# Binder design notes: Morganella tail fiber assembly protein

The target was a tail fiber assembly protein from Morganella, and the binder was a 72-residue minibinder.

Target sequence: MKAYNKKTLSVDFDLQTLDKNIHIEVSDELIDELLIRQQSGESLVSDSNDNLIFVQWTTDKYKTWSAKDNDFVYVENYRELAQADAEIQKQALMSEASDAIAPLQDAVDLDMATPEEESALKEWKKYRVLLNRVDTSPGVGVVWPTRPASSAR

Starting design: MSRKERIDRLAEKIKELLEKYVSEEDLEEFVEKVKRSDDDGYVEFDDGNLRITIFYDLESGEIDIIRLSPAR

Computed backbone of the complex, before any changes:
């Protein structure tokens, strides 16, 4: 048996039994329609009356479908997810800054740096200092320091 | 029966199963992923919108879609 799972928003194949609190049975025709319509960003969901409908999926990564509300709602752990995402972004920006600094620092250490390289090194180091101090607890509200313009000159 | 022959048979079945729903480029990439796998069992296709979970058994040549899930 094939059914839509209201908890996972998925279609499960080869079910031995259906749980009416979880499953809504689906036809092969509806599955074919899902496979086609998903290519344009549509998804199969259930409404509050267990009707299966197609909706255009949200662009907000912290939202999911709620059959009860018949709308997209924030996921329960949204704040924690946003804080974790901000921490990942901070670490990615720190790594980028360190990669930019390393060859510039080598040039300075070897007394081979141009004045432009010395200036760029200082700007990247200032940026990395400010980045390291960023508090990621606001999640989506984090204000990031401005990345140095490597090609501004 | 050789492993290569089993994989080639599986690749043809995957192509037949999915060719209406995915681009040829994505399908070729998926087939190459299956060829690199050392294990029978499950393989996932993911185009950013939908994840297709496929069970396969190289010995029998059996292939089944077992789940369609959101990729996002």
């Amino acid at each position: 048996m094939k059914a839509y799972n209201k908890k996972t928003l998925s279609v499960d194949f080869d079910l031995q039994t259906l749980d009416k609190n979880i499953h809504i049975e689906v036809s092969d025709e509806l599955i074919d329609e899902l496979l086609i319509r998903q290519q344009s960003g549509e998804s199969l969901v259930s409404d509050s009356n267990d009707n299966l409908i197609f909706v255009q999926w949200t662009t907000d990564k912290y939202k999911t479908w709620s059959a009860k509300d018949n709308d997209f709602v924030y996921v329960e752990n949204y704040r924690e997810l946003a804080q974790a995402d901000a921490e990942i972004q901070k670490q990615a920006l720190m790594s980028e800054a360190s990669d930019a600094i390393a060859p510039l620092q080598d040039a300075v250490d070897l007394d081979m740096a141009t004045p432009e390289e010395e200036s760029a090194l200082k700007e990247w180091k200032k940026y990395r200092v400010l980045l390291n101090r960023v508090d990621t607890s606001p999640g989506v509200g984090v204000v990031w320091p401005t990345r140095p313009a490597s090609s501004a000159r | 029966m050789s492993r290569k022959e089993r994989i080639d048979r599986l690749a043809e079945k995957i192509k037949e199963l999915l060719e209406k729903y995915v681009s040829e480029e994505d399908l070729e990439e998926f087939v190459e992923k299956v060829k690199r796998s050392d294990d029978d069992g499950y393989v996932e296709f993911d185009d950013g919108n939908l994840r297709i979970t496929i069970f396969y058994d190289l010995e029998s040549g059996e292939i089944d879609i077992i789940r369609l899930s959101p990729a996002r």

Every structure and every effect described here was computed by a predictive model; none has been tested in the laboratory.

## 1. Candidate 1

The starting design served as the first baseline. Candidate 1 carried two substitutions, leucine 50 to valine in strand 2 and arginine 67 to isoleucine in strand 3. Predicted binding was much weaker, and the baseline was kept.

In the baseline, the binder's Leu50 lay against the target's Gln38, while its Arg67 packed on the target's Ser10 and formed a salt bridge with Asp12. The model found no reliable placement for the variant, so its new contacts cannot be read. A likely factor is that isoleucine has no charge with which to answer Asp12.

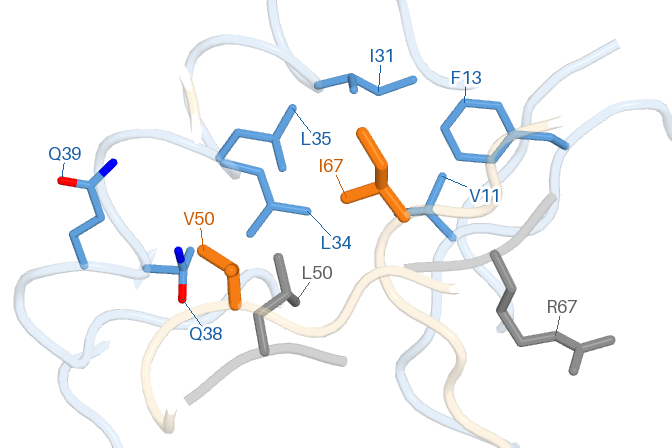
Arginine 67 to isoleucine and leucine 50 to valine, with the old side chains in gray, the new ones in orange and target residues, including Val11, Phe13 and Gln38, in blue. These views use one predicted model apiece and draw its polar contacts as dashes; the discussion ignores those that don't recur across predictions.

## 2. Candidate 2

Three substitutions were combined: asparagine 49 to alanine in a loop, isoleucine 52 to tyrosine in strand 2, and leucine 68 to tyrosine in strand 3. Together they were predicted to impair binding, and the baseline did not change.

The binder's Asn49 side chain had hydrogen-bonded to the backbone of the target's Gln38, and Leu68 had packed on Phe13, Leu34 and Leu35 while its backbone paired with Val11. Ile52 had been only marginally close to Leu35. The variant was placed elsewhere on the target, with Tyr68 against Leu130, Arg133, Val134 and Pro145, and neither Ala49 nor Tyr52 held a steady contact. Alanine's side chain cannot hydrogen-bond, which may have helped loosen the original placement.

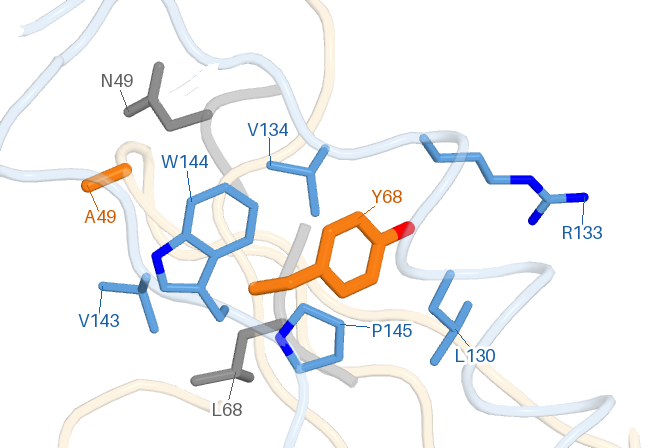
Leucine 68 to tyrosine and asparagine 49 to alanine, with the old binder laid onto the new pose near target residues Leu130, Arg133, Val134 and Pro145.

## 3. Candidate 3

Isoleucine 66 in strand 3 became phenylalanine, and arginine 72 in the C-terminal loop became tryptophan. Predicted affinity was lower, so neither substitution was carried forward.

Both positions kept their main contacts: residue 66 still paired backbone to backbone with the target's Phe13, and residue 72 still packed on Trp57. The recorded loss was elsewhere, where the binder's Asn49 side chain gave up its hydrogen bond to the backbone of Gln38. That loss may account for part of the decline, though the contacts do not show which substitution caused it.

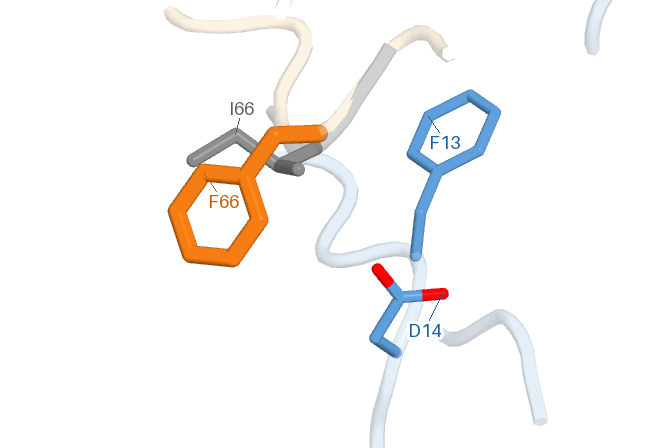
Isoleucine 66 to phenylalanine beside target residues Phe13 and Asp14.

## 4. Candidate 4

This candidate changed tyrosine 21 to leucine in a loop, proline 70 to phenylalanine in strand 3, and arginine 72 to tyrosine in the final loop. The set was computed to be strongly unfavorable, and the baseline stayed in place.

Tyr21 had packed on the target's Leu35 and Ile36, with hydrogen bonds to Asp32 and, through its backbone, to Gln39. Pro70 had rested on Leu9 and Ser10, and Arg72 on Trp57. No trustworthy pose emerged for the variant. Leucine lacks tyrosine's aromatic ring, a plausible part of the loss, but the three changes cannot be separated.

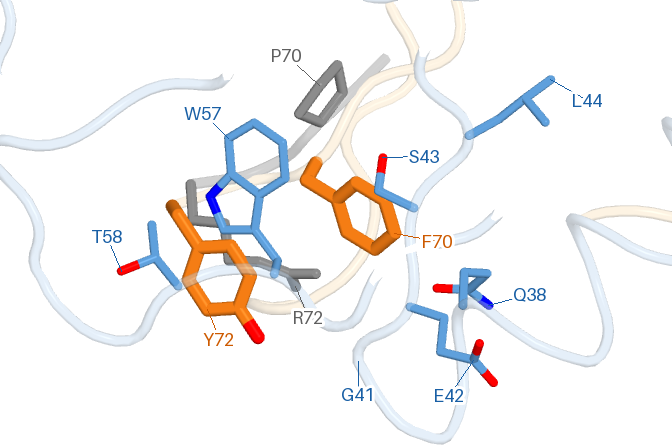
Proline 70 to phenylalanine and arginine 72 to tyrosine, near target residues Gln38, Ser43, Trp57 and Thr58.

## 5. Candidate 5

The substitutions were tyrosine 21 to arginine, leucine 50 to tyrosine and isoleucine 65 to valine, the last in strand 3. Predicted binding was far weaker than the baseline's, which remained in use.

Besides the contacts of Tyr21, the baseline had Leu50 on the target's Gln38 and Ile65 on Phe13. The variant's placement was too uncertain to show what replaced them. Arginine probably suited position 21 poorly, since it put a charged, non-aromatic chain where a ring had packed on Leu35 and Ile36.

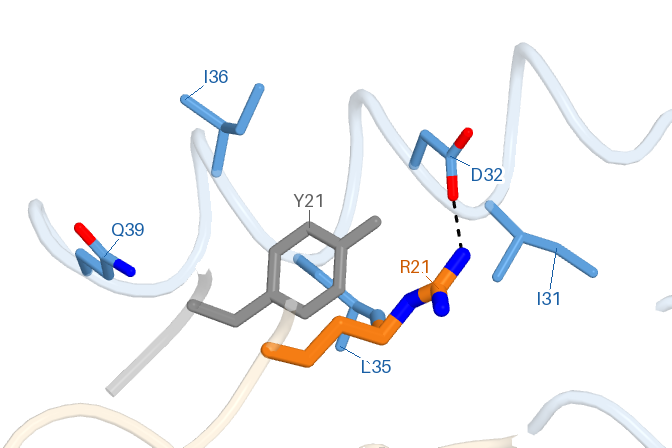
Tyrosine 21 to arginine, with target residues Ile31, Asp32, Leu35, Ile36 and Gln39.

## 6. Candidate 6

Lysine 13 in helix 1 became arginine, and leucine 68 in strand 3 became phenylalanine. The pair was predicted to improve binding, and both substitutions entered the new baseline.

Lys13 had made no steady contact; Arg13 formed a salt bridge with the target's Asp14. Phe68 kept the backbone pairing with Val11 and the packing on Phe13 and Leu35, though not on Leu34. The pose also shifted: Tyr21 moved onto Phe13 and lost its hydrogen bonds to Asp32 and Gln39, while Ile65 reached Asp12 and Ile66 packed on Phe13. The new charge pairing and the aromatic ring on a greasy patch both plausibly helped, but their shares are unknown.

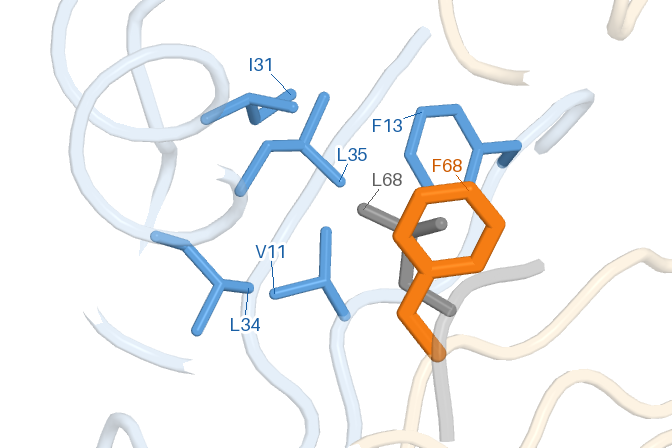
Leucine 68 to phenylalanine among target residues Val11, Phe13, Ile31, Leu34 and Leu35.

## 7. Candidate 7

Two neighbors in strand 3 were changed, serine 69 to alanine and proline 70 to methionine. Predicted affinity fell sharply, and the baseline was unaltered.

Ser69 had only brushed the target's Leu9 and Ser10. Pro70, after the earlier shift, packed on Ser43 and Trp57. The variant had no dependable pose to compare. Methionine is far more flexible than proline, which may have made this edge of the interface harder to hold in place.

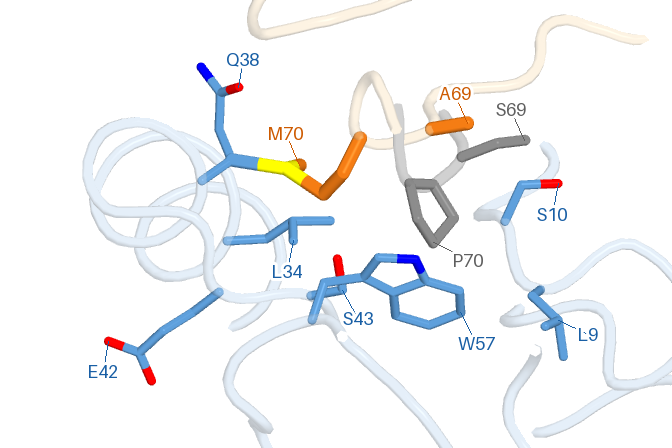
Proline 70 to methionine and serine 69 to alanine, near target residues Leu9, Ser10, Ser43 and Trp57.

## 8. Candidate 8

Asparagine 49 was replaced by aspartate and isoleucine 65 by tryptophan. The combination was computed to be highly unfavorable, leaving the baseline as it was.

The binder's Asn49 had packed on the target's Gln38 and hydrogen-bonded through its side chain to the backbone of Gln39; Ile65 had packed on Asp12. The model could not place the variant with confidence. Tryptophan is much larger than isoleucine and may not have fitted, but the aspartate could equally have contributed.

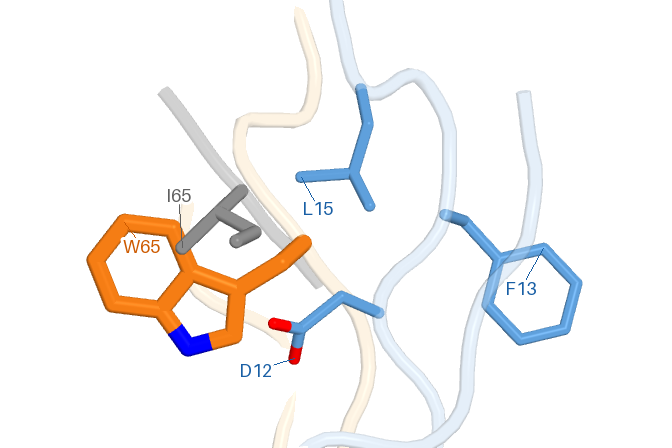
Isoleucine 65 to tryptophan, with target residues Asp12, Phe13 and Leu15.

## 9. Candidate 9

Glutamate 12 in helix 1 became lysine, asparagine 49 became arginine, and isoleucine 66 became valine. Predicted binding was greatly reduced, and none of the three was kept.

Residue 12 touched nothing steadily before or after. Arg49 packed on the target's Gln39 but lost the hydrogen bond to that residue's backbone and the packing on Gln38. Val66 retained both its backbone pairing with Phe13 and its packing there. Elsewhere, Pro70 gained contact with Leu9 and Arg67 lost its packing on Asp12. These modest changes do not fully explain so large a drop.

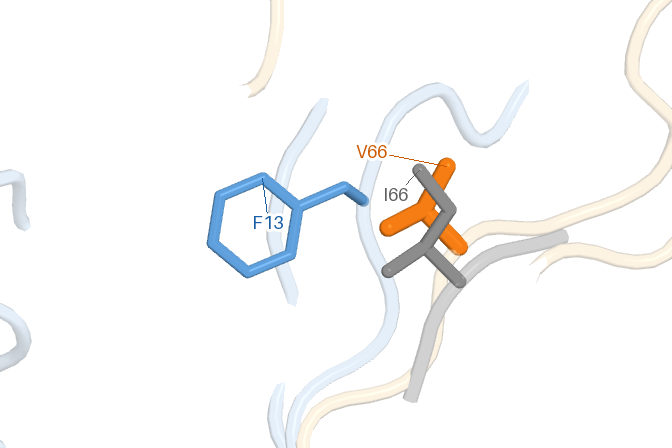
Isoleucine 66 to valine beside target residue Phe13.

## 10. Candidate 10

Leucine 17 in helix 1 became alanine, and leucine 50 in strand 2 became phenylalanine. Predicted binding was essentially unchanged, and the baseline was retained without them.

Leu17 had been only loosely near the target's Asp14, and Ala17 made no steady contact. Phe50 packed on Gln38, as Leu50 had. The binder's Asn49 also packed on Gln39, and the backbone of Ala71 hydrogen-bonded to Trp57. Little was lost at either changed position, consistent with the flat result, although opposing effects could also have cancelled.

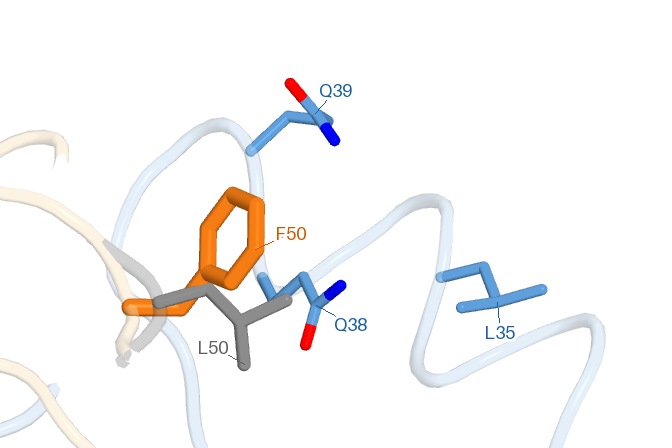
Leucine 50 to phenylalanine, with target residues Leu35, Gln38 and Gln39.

## 11. Candidate 11

The three substitutions were asparagine 49 to aspartate, leucine 50 to methionine and arginine 67 to isoleucine. They were predicted to impair binding severely, so the baseline carried on.

Arg67 now packed on the target's Thr8, Ser10 and Asp12 and kept its salt bridge with Asp12. Asn49 and Leu50 worked nearby against Gln38 and Gln39. No secure pose was found for the variant. As in Candidate 1, isoleucine removed the positive charge facing Asp12, a probable but not isolated cause.

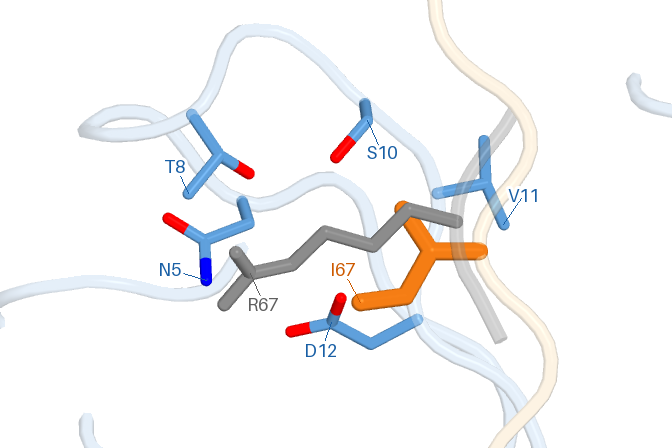
Arginine 67 to isoleucine near target residues Asn5, Thr8, Ser10, Val11 and Asp12.

## 12. Candidate 12

Tyrosine 21 became phenylalanine, while aspartate 46 became tyrosine and aspartate 47 became leucine in strand 1. Predicted binding was stronger, and all three substitutions joined the baseline.

Tyr21 had hydrogen-bonded to the target's Lys2 and packed on Phe13, Ile31 and Leu35. Phe21 gave up that bond but packed on all four and on Asp28. Tyr46, like Asp46, had no steady contact. The backbone of Leu47 hydrogen-bonded to Gln38, and Asn49 gained hydrogen bonds to Gln38 through both backbone and side chain, plus packing on Gly41. Phe68 lost contact with Leu35. Phenylalanine's less polar ring probably suited the greasy surface, but the gain belongs to the set.

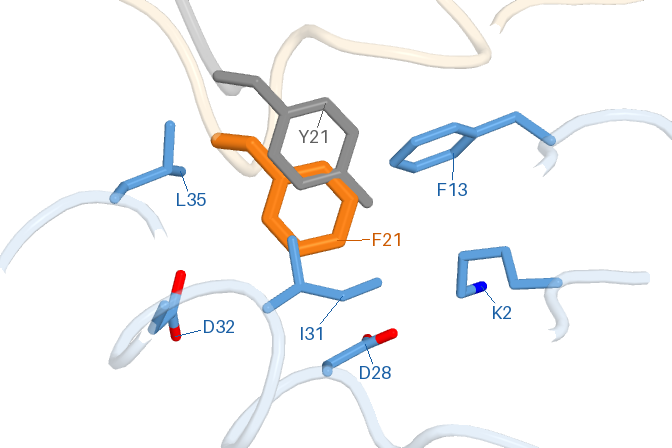
Tyrosine 21 to phenylalanine among target residues Lys2, Phe13, Asp28, Ile31 and Leu35.

## 13. Candidate 13

Phenylalanine 21 was changed to valine, and glycine 48, in the loop after strand 1, to serine. Predicted affinity was lower, and the baseline held.

Val21 touched only Leu35 of the five target residues that Phe21 had packed on. The backbone of Ser48 gained a hydrogen bond to Gln38, but that of Leu47 lost one. The binder's Lys20 also lost its salt bridge with Asp28, and Leu17 its packing on Asp14. Valine is smaller and has no ring, which likely explains the shrunken contact at position 21.

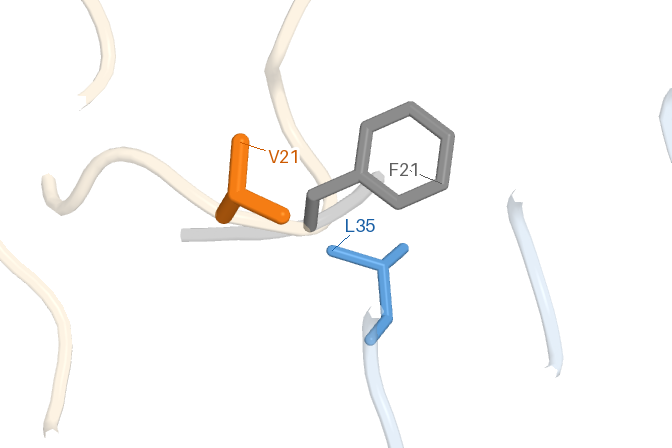
Phenylalanine 21 to valine, with the old binder laid onto the new pose near target residue Leu35.

## 14. Candidate 14

Both substitutions introduced histidine: arginine 13 to histidine in helix 1 and isoleucine 63 to histidine in strand 3. Predicted binding was much weaker, and neither was adopted.

Arg13 had formed a salt bridge with the target's Asp14, whereas His13 made no steady contact. Ile63 had been barely within reach of Asp14, and His63 held nothing. The pose shifted, bringing Phe68 onto Leu34 and Leu35 but costing Phe21 its packing on Phe13 and Lys20 its salt bridge with Asp28. Histidine is shorter than arginine and less reliably charged, a reasonable explanation for the lost pairing.

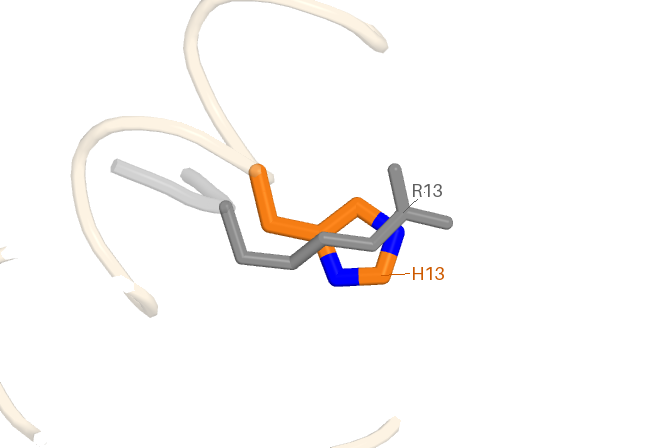
Arginine 13 to histidine, with the old binder laid onto the new pose and no target residue close enough to be drawn.

## 15. Candidate 15

Leucine 17 became glutamate and phenylalanine 68 became tyrosine. The change was computed to be unfavorable, and the baseline persisted.

Leu17 had packed on the target's Asp14; Glu17 placed a second negative charge close to it, probably causing repulsion. Tyr68 kept its backbone pairing with Val11 and its packing on Phe13 but lost Ile31. The salt bridges from Arg13 to Asp14 and from Lys20 to Asp28 also disappeared, as did Phe21's packing on Phe13.

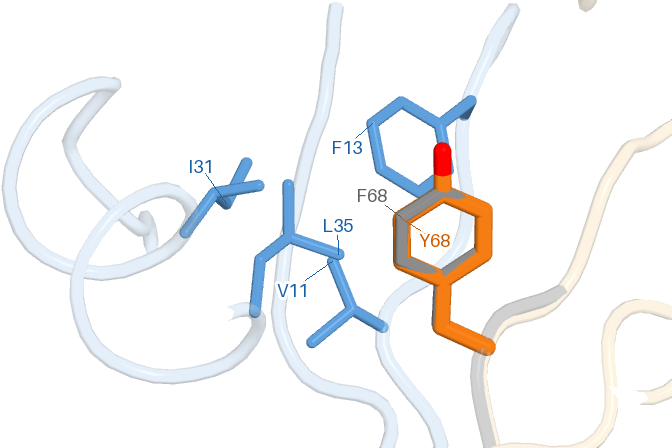
Phenylalanine 68 to tyrosine, with target residues Val11, Phe13, Ile31 and Leu35.

## 16. Candidate 16

Leucine 18 in helix 1 became methionine, isoleucine 66 became phenylalanine, and arginine 67 became leucine. Predicted binding was greatly reduced, and the baseline was untouched.

Met18 still packed on the target's Phe13. Phe66 lost its backbone pairing with Phe13 and packed on Asp12 instead, while Ile65 took up a backbone pairing with Phe13. Leu67 paired with Val11 and packed on Phe13, but the salt bridge with Asp12 was gone, as expected for an uncharged side chain. Lys20 exchanged its salt bridge with Asp28 for one with Asp32.

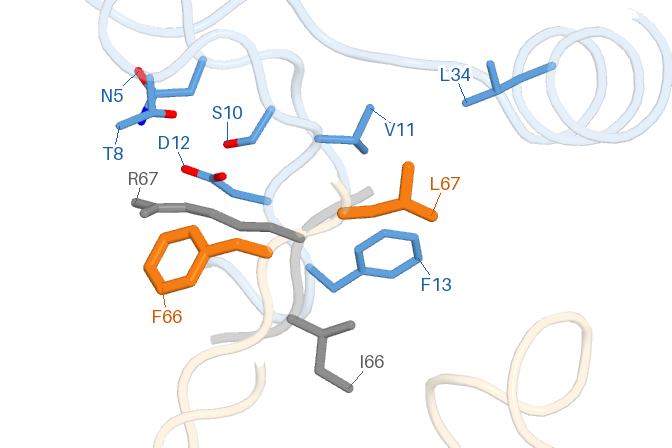
Arginine 67 to leucine and isoleucine 66 to phenylalanine near target residues Thr8, Ser10, Asp12 and Phe13.

## 17. Candidate 17

Phenylalanine 21 returned to tyrosine, isoleucine 65 became glycine, and isoleucine 66 became valine. Predicted binding was reduced, and the baseline stood.

Tyr21 kept the target's Phe13, Ile31 and Leu35 but lost Lys2 and Asp28. Gly65, with no side chain to offer, lost the packing on Asp12, a likely contributor. Val66 preserved its contacts with Phe13. Arg67 gained a hydrogen bond to Ser10, while Arg13 and Leu17 both lost Asp14 and the backbone of Leu50 lost its hydrogen bond to Gln38.

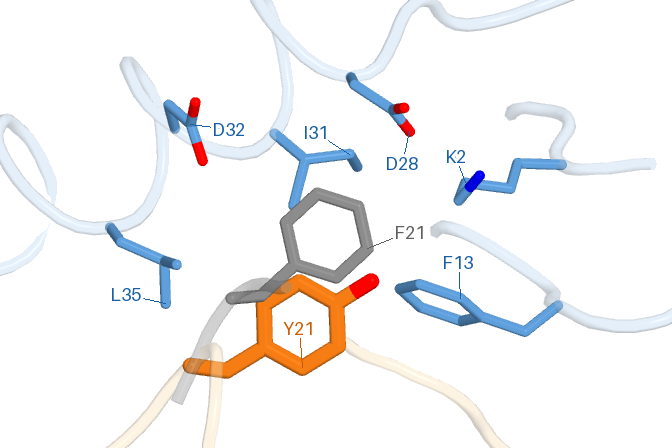
Phenylalanine 21 to tyrosine among target residues Lys2, Phe13, Asp28, Ile31, Asp32 and Leu35.

## The overall best

Candidate 12 finished as the overall best, with predicted binding far stronger than the starting design's. It differed from the start by arginine 13, phenylalanine 21, tyrosine 46, leucine 47 and phenylalanine 68.

Final design: MSRKERIDRLAERIKELLEKFVSEEDLEEFVEKVKRSDDDGYVEFYLGNLRITIFYDLESGEIDIIRFSPAR

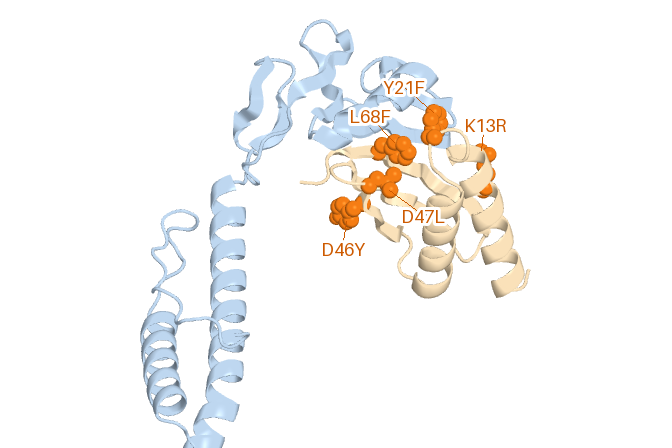
The whole final complex, with the target in pale blue, the binder in pale orange and the side chains that differ from the start as orange spheres.

## What this target wants from a binder

Every candidate combined substitutions, so these lessons are what the predictions favor, not isolated effects.

The predictions favor an aromatic side chain at position 21, where the target offers Phe13, Ile31 and Leu35. Phenylalanine appeared in the best design; leucine, arginine and valine appeared only in weaker candidates, as did the return to tyrosine. At position 68, phenylalanine was favored over leucine and tyrosine, again alongside other changes.

Charge matters around the target's acidic residues. Arginine 67 is best kept opposite Asp12: isoleucine, tried twice, and leucine all accompanied large predicted losses. Arginine 13 suits Asp14, while negative charge at position 17 is best avoided.

In strand 3, isoleucine at 65 and 66 and proline at 70 were never replaced without a predicted loss. Backbone pairing with Phe13 and Val11 runs through this strand, yet keeping it was not enough by itself. Asparagine 49 likewise deserves to stay, since its side chain can reach the backbone near Gln38. Position 50 looks more tolerant: phenylalanine came through with no predicted change, though valine, tyrosine and methionine appeared in poor combinations. Arginine 72 has less certain value, because tryptophan kept the contact with Trp57 and still belonged to a weaker candidate.